The target is an RNA-binding protein from Bacteroidota.

Target sequence: MKPQTTKLPPRVVIFPKDVENITGRRGRTARKLLQKIRDALGKSKNDFITVKEFCLFTGIDEELVKDFLHL

Starting nanobody (VHH), numbered sequentially along the chain: QWQLVESGGGLVQAGGSLRLSCTASGFTVSKAAMGWYRQTAGNEREWVAFIFGNGRILYADSVKGRFTISRDNAKNTVYLQMNSLKPEDTAVYYCAAFEIFFTARFHWGQGTPVTVSS

Computed backbone of the complex, before any changes:
């Protein structure tokens, strides 16, 4: 077993910077995208958006998104 | 340009069933996130069910096992089959279409009232 190859667990929530990295969208657009998902789910302005929720609404494969969450 | 027309609402006794329909024009339902929402007097609209472009489905906890969302691509129509209805399901039901990636627009139908009598 090589300890230095241990994978860090991915985050379970998506922030605007993650959206920028995944989609190439600018920060304002990334924030609006997450806010629209919150609106659809009846969440408040400060509620987190999970990887699952983001992937459902965007159609992006969850395994692909998780690759960006180890950065 | 995007239009949604709901139908199928009405009065039904508790324990009964009702099927709501939402026919879309101006876009293809299989390429959008489609959802059903409901609103009672004095409250905000709450989501009930979603069907996404890739066919994945999400239900609110309050309706799991009783409601089924489905899609007929040939008719460009989304359905909500509501079984085992309870008086607390009484609401105006709205179909919604959501394009998140390009326009981030949320489009609503006019609503179809559902009343569940005890």
């Amino acid at each position: 077993m090589k300890p230095q190859t241990t994978k860090l667990p991915p985050r379970v929530v998506i922030f605007p910077k993650d959206v920028e990295n995944i989609t190439g969208r600018r920060g304002r657009t990334a924030r609006k995208l997450l806010q629209k998902i919150r609106d659809a789910l009846g969440k408040s302005k400060n509620d987190f958006i999970t990887v699952k929720e983001f992937c459902l609404f965007t159609g992006i494969d969850e395994e692909l998104v998780k690759d960006f969450l180890h950065l | 340009q995007w239009q949604l027309v709901e139908s199928g609402g009405g009065l039904v006794q508790a324990g009964g069933s009702l099927r709501l329909s939402c026919t879309a024009s101006g876009f293809t339902v299989s390429k959008a996130a489609m959802g059903w929402y409901r609103q009672t007097a004095g409250n905000e609209r709450e989501w009930v069910a979603f069907i996404f472009g890739n066919g994945r489905i999400l239900y609110a906890d309050s309706v799991k096992g009783r409601f089924t969302i489905s899609r007929d691509n040939a008719k460009n129509t989304v359905y909500l089959q509501m079984n085992s209805l309870k008086p607390e399901d009484t609401a105006v039901y709205y179909c919604a279409a959501f394009e998140i990636f390009f326009t981030a627009r949320f489009h609503w139908g006019q609503g179809t009232p559902v009343t569940v009598s005890s």

All structures and binding outcomes here are computed predictions, not experimental measurements.

## Mutant 1: F52M+F106R

When F52M+F106R is modeled, the complex is strongly destabilized relative to the starting design, which serves as the reference. In the reference, binder F52 in CDR2 rests on target L56 and F57, and binder F106 in CDR3 covers target A40. The mutant has no reliable pose. Trading flat rings for flexible chains, one of them charged, plausibly suits these nonpolar spots poorly.

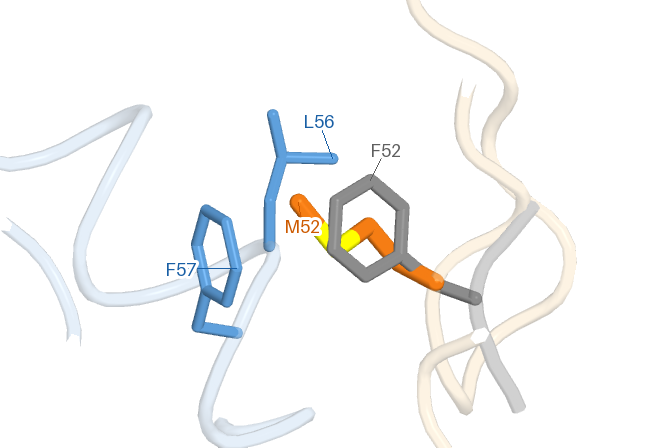
F52M laid onto the reference pose near target L56 and F57, with the old side chain gray, the new one orange and target residues blue. Only one of the repeated predictions is pictured each time, with dashes for its possible hydrogen bonds; the text counts only contacts that most of the models share.

## Mutant 2: F50W+F101Y

The F50W+F101Y mutant is predicted to perform worse than the reference. Binder W50 keeps the phenylalanine's contacts with target A40 and F57 and adds a hydrogen bond to the A40 backbone, while the backbone of binder A104 gains one to target K36. However, binder 101 loses its backbone hydrogen bond to target R25, and framework Y37 stops packing against target A40. These losses may outweigh the new bonds.

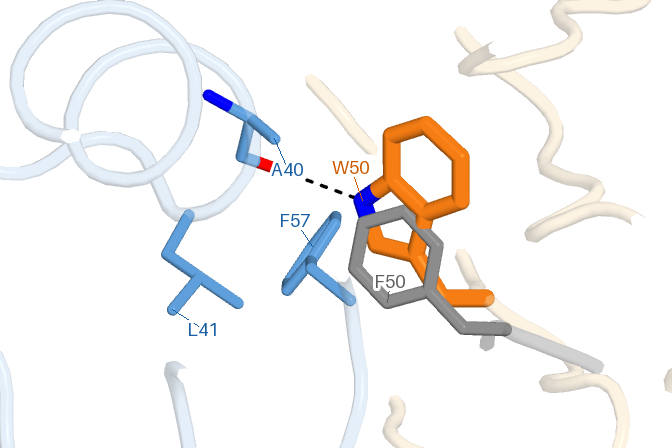
F50W beside target A40, L41 and F57.

## Mutant 3: F50M+F102E

In this model, F50M+F102E appears to leave the nanobody worse at binding. In the reference, binder F50 lies against target A40 and F57, while binder F102 only grazes target R25. A glutamate could in principle pair with that arginine, but the mutant cannot be placed with confidence, so no such pairing is established. Losing the ring at 50 is one possible cost.

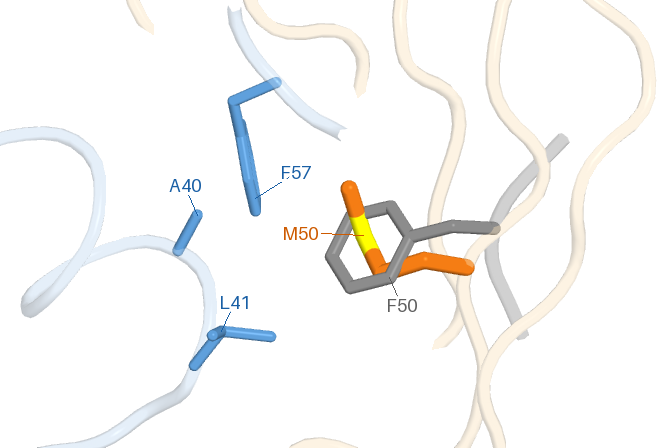
F50M with target A40, L41 and F57.

## Mutant 4: F102W+F106W

Were the binder to take on F102W+F106W, the expected result would be a large loss of binding. Both changes enlarge CDR3 rings, one on the fringe of target R25 and the other on target A40. No dependable pose emerges. Tryptophan may be too bulky at 106, although its effect cannot be separated from the change at 102.

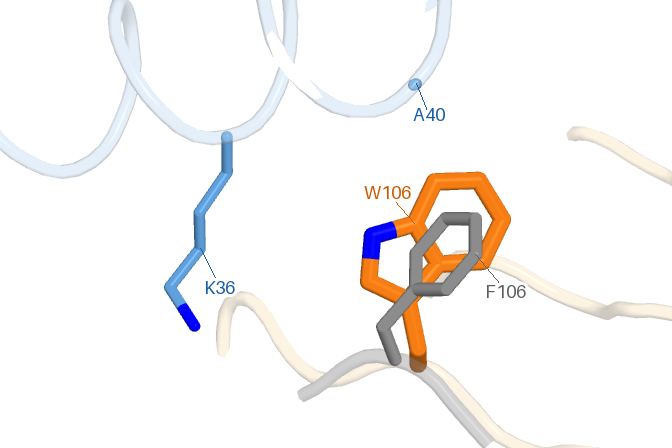
F106W near target K36 and A40.

## Mutant 5: F98D+I100Y

Modeling F98D+I100Y greatly destabilizes the complex. In the reference, binder F98 contacts target K36 and F57, and binder I100 meets target T58. The mutant's placement is uncertain. Burying an aspartate where a ring used to sit is probably costly, even near a lysine, and tyrosine may not fit the space that isoleucine fills.

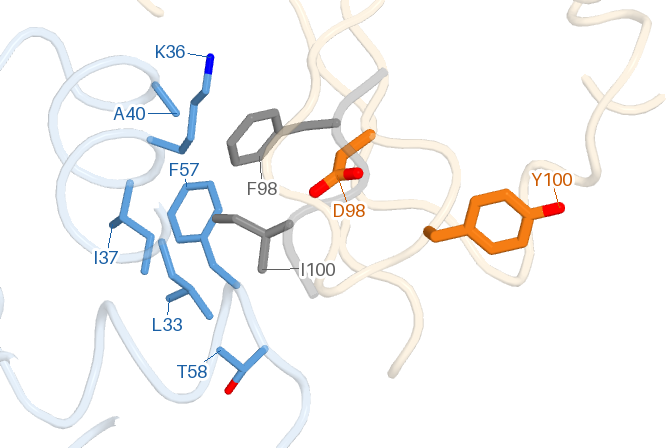
F98D+I100Y laid onto the reference pose, among target L33, K36, I37, A40, F57 and T58.

## Mutant 6: F101L+A104L

Against the target, F101L+A104L is predicted to perform better than the reference. Binder L101 retains the hydrogen bond to target R25, which uses the binder's backbone and needs no ring. At binder 104, alanine touches target K36, whereas leucine reaches target K32 and L33. Binder F106 also picks up target K36, though binder F98 leaves target F57. Fuller nonpolar coverage of the helix is a likely explanation. Both changes carry forward into the new reference.

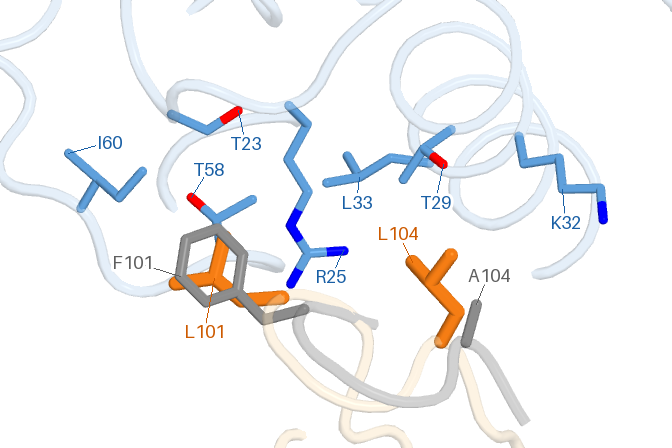
F101L+A104L with target R25, K32, L33, T58 and their neighbors.

## Mutant 7: I100V+F106L

I100V+F106L appears to weaken binding in the model. In the current reference, binder I100 sits against target I37 and F57, but the shorter valine only brushes target F57 and T58. Binder L106 loses the ring's hold on target K36 and A40. Binder L104 gains target I37 and F57, and the backbone of binder T103 bonds to target K36, apparently too little to compensate.

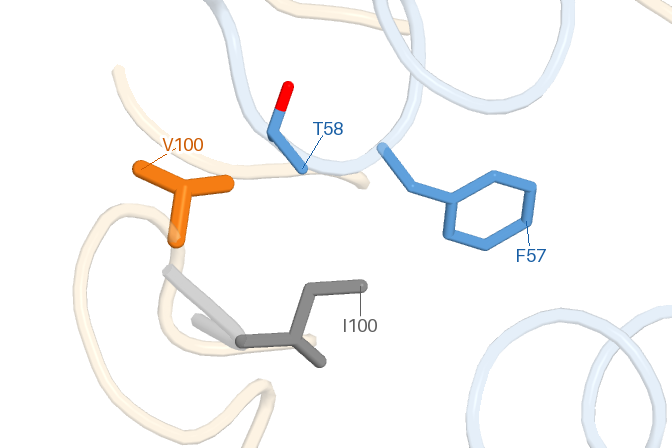
I100V near target F57 and T58, with the reference binder laid onto the mutant's pose.

## Mutant 8: F52W+L104G

Adopting F52W+L104G would bring a severe loss of predicted binding, and the mutant has no trustworthy pose. Glycine removes the binder side chain that covers target K32 and L33 and may loosen CDR3. Tryptophan may crowd the spot where binder F52 meets target L56 and F57. Either change could be responsible.

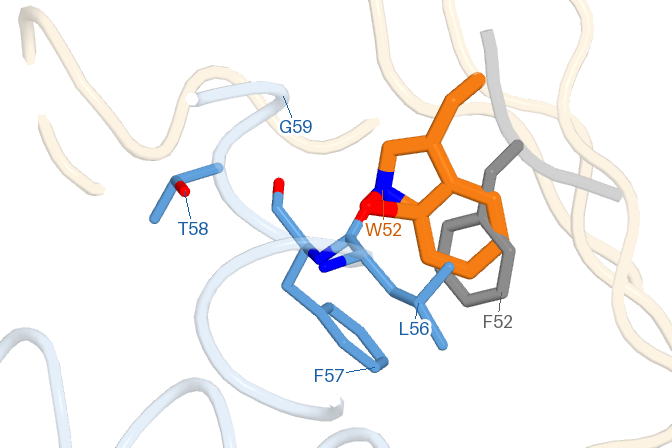
F52W beside target L56, F57, T58 and G59.

## Mutant 9: F98I+F106L

When F98I+F106L is modeled, the complex is much less stable. Binder 98 shifts from target A40 to F57, binder L106 again finds no lasting contact, and binder I100 loses target I37 and F57. New interactions appear, including a salt bridge from binder R56 to target E62, but they seem a poor substitute for CDR3 packing along the helix.

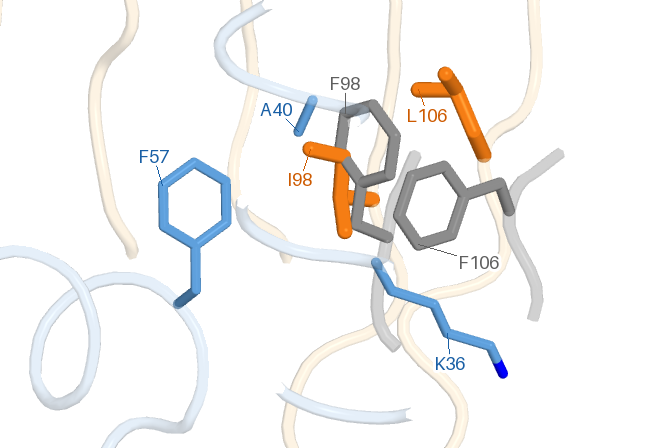
F98I+F106L with target K36, A40 and F57.

## Mutant 10: R56M+F106Y

The R56M+F106Y mutant is computed to outperform the reference. Binder M56 keeps target L56 and adds target K52, perhaps because it lacks arginine's repelling positive charge. Binder Y106 retains a ring, now against target K36 and D39, and hydrogen bonds to the backbone of target K36 and A40, a plausible use of its new hydroxyl. Nearby packing shifts, with binder A33 and F98 gaining target F57 and binder L58 losing target L56. This mutant becomes the reference.

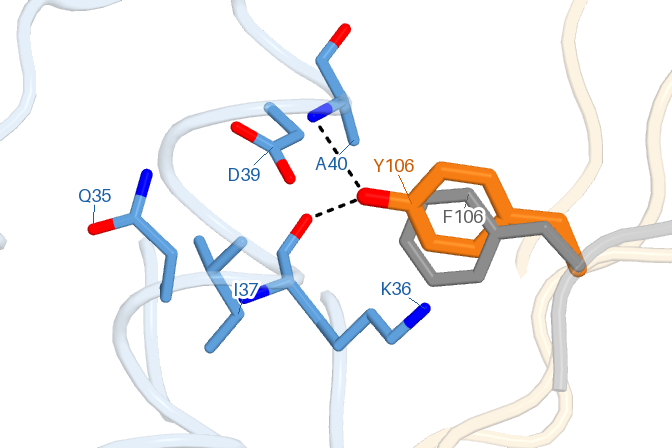
F106Y alongside target Q35, K36, I37, D39 and A40.

## Mutant 11: A32Y+M56E

In this model, A32Y+M56E appears to leave the nanobody better at binding. Binder E56 still leans on target L56 and turns the contact with target K52 into a salt bridge. Binder 32 in CDR1 has no persistent contact as either alanine or tyrosine. The charge pair is the more visible explanation, though neither change is tested alone. Both join the reference.

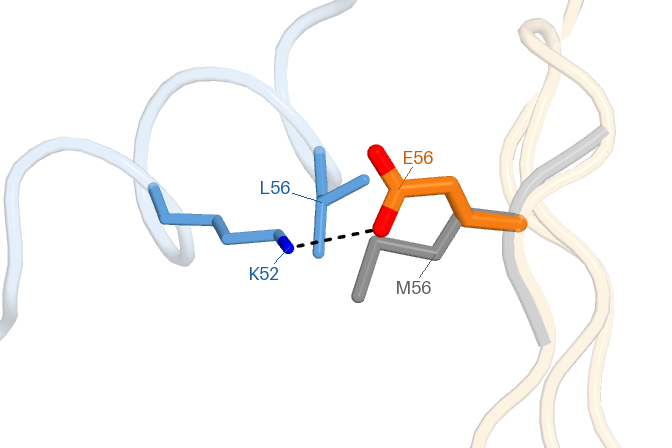
M56E with target K52 and L56.

## Mutant 12: I100V+L104F

Were the binder to take on I100V+L104F, predicted binding would fall sharply. Binder V100 keeps target F57 and adds T58 but gives up L33 and K36. Binder F104 holds the leucine's contacts and extends to target T29. Between them, binder L101 loses target I60, and binder F102 loses its backbone hydrogen bond to target R25. This suggests that the two size changes unsettle the loop.

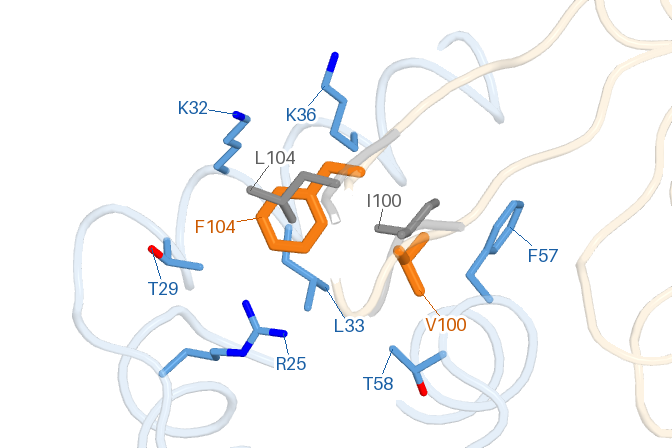
I100V+L104F among target R25, T29, K32, L33, K36, F57 and T58.

## Mutant 13: A33M+N54I

With A33M+N54I, the modeled complex is heavily destabilized. In the reference, the methyl group of binder A33 touches target F57, while binder N54 hardly reaches target L56. Methionine may overfill a tight space at 33, but without a reliable pose for the mutant this remains an inference.

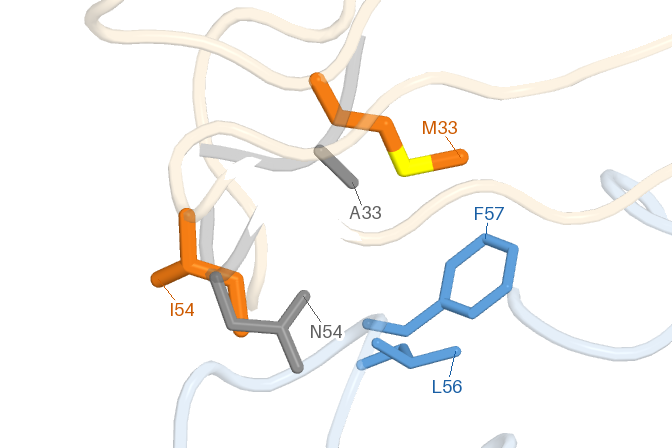
A33M+N54I near target L56 and F57.

## Mutant 14: A33Y+L101M

The A33Y+L101M mutant is predicted to perform far worse than the reference, and its binding mode is unresolved. A large side chain again replaces binder A33 next to target F57, which fits the idea of crowding. Methionine may also fail to reproduce the way binder L101 nestles against target T58 and I60.

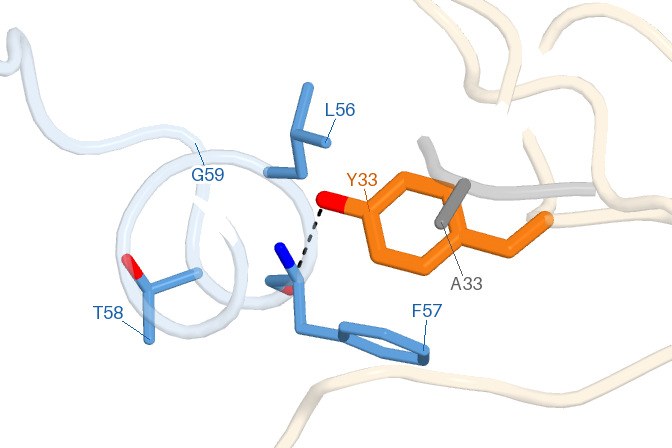
A33Y beside target L56, F57, T58 and G59.

## Mutant 15: F50Y+L101N

In the model, F50Y+L101N leaves the nanobody much worse at binding. Binder Y50, like W50 earlier, hydrogen bonds to the backbone of target A40, but it no longer contacts target L41. Polar binder N101 loses target R25, T58 and I60. Binder Y106 also loses its bond to target A40, so the new hydrogen bond may merely replace an existing one.

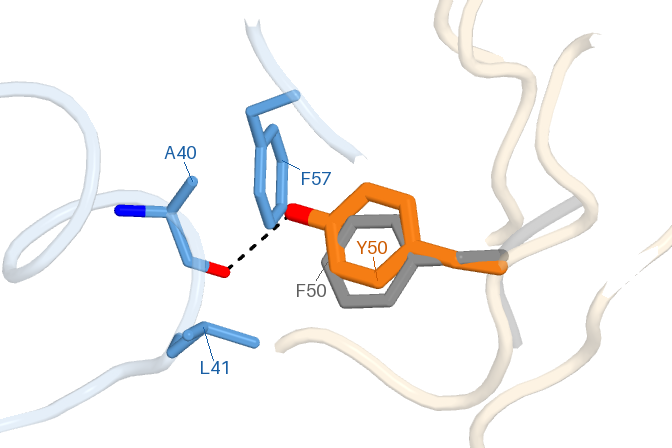
F50Y with target A40, L41 and F57.

## Mutant 16: F50V+Y106I

Taking on F50V+Y106I would cause a large drop in computed binding. Binder F50 spans target L41 and F57, whereas valine scarcely reaches F57. Binder I106 keeps packing against target K36 but loses target A40 and the hydrogen bonds to the target backbone. Smaller branched side chains seem unable to stand in for these rings.

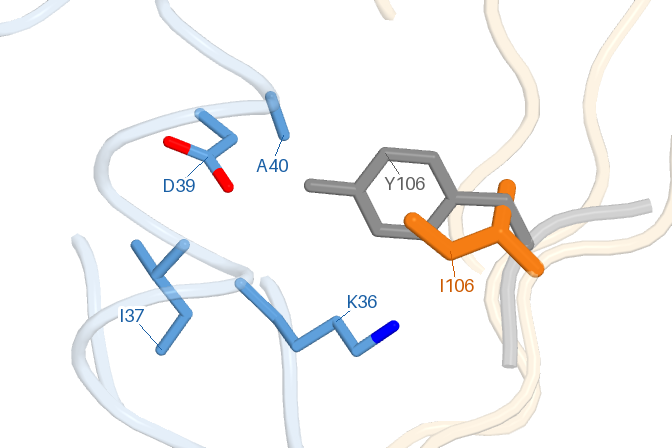
Y106I near target K36, I37, D39 and A40.

## Final design

The best design in the series is mutant 11, which carries A32Y+R56E+F101L+A104L+F106Y relative to the start. It is predicted to bind far better than the starting nanobody, with a confidently modeled interface.

Final sequence: QWQLVESGGGLVQAGGSLRLSCTASGFTVSKYAMGWYRQTAGNEREWVAFIFGNGEILYADSVKGRFTISRDNAKNTVYLQMNSLKPEDTAVYYCAAFEILFTLRYHWGQGTPVTVSS

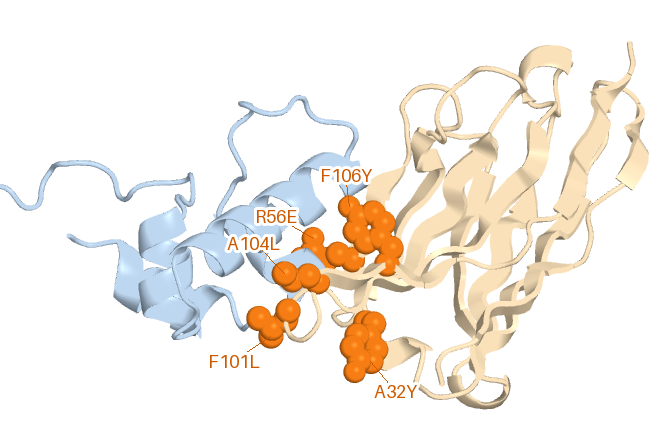
The final complex, with the target pale blue, the binder pale orange and side chains that differ from the start as orange spheres.

## What the target wants

The predictions favor a largely nonpolar binder surface covering two helical patches, target K32 to L41 and target L56 to T58. Binder F50, F52 and F98 gather around target F57, while framework Y37 and W47 hydrogen bond to the backbone of target A40 and L41. Because changes come in pairs, preferences at single positions are inferred.

In CDR3, the favored side chains are isoleucine at 100, leucine at 101 and 104, and tyrosine at 106, which combines packing with hydrogen bonds to the target backbone. The backbone of binder 101 and 102 holds target R25. Binder 56 does best with a negative charge facing target K52, and binder 33 with a small side chain.

The predictions argue against enlarging binder 33, replacing the phenylalanines at 50, 52 and 98, shortening 100, or making 104 glycine or phenylalanine. At binder 106, they disfavor arginine, tryptophan, leucine and isoleucine. They also give no reward for a new hydrogen bond or salt bridge that comes with the loss of CDR3's hold on the target.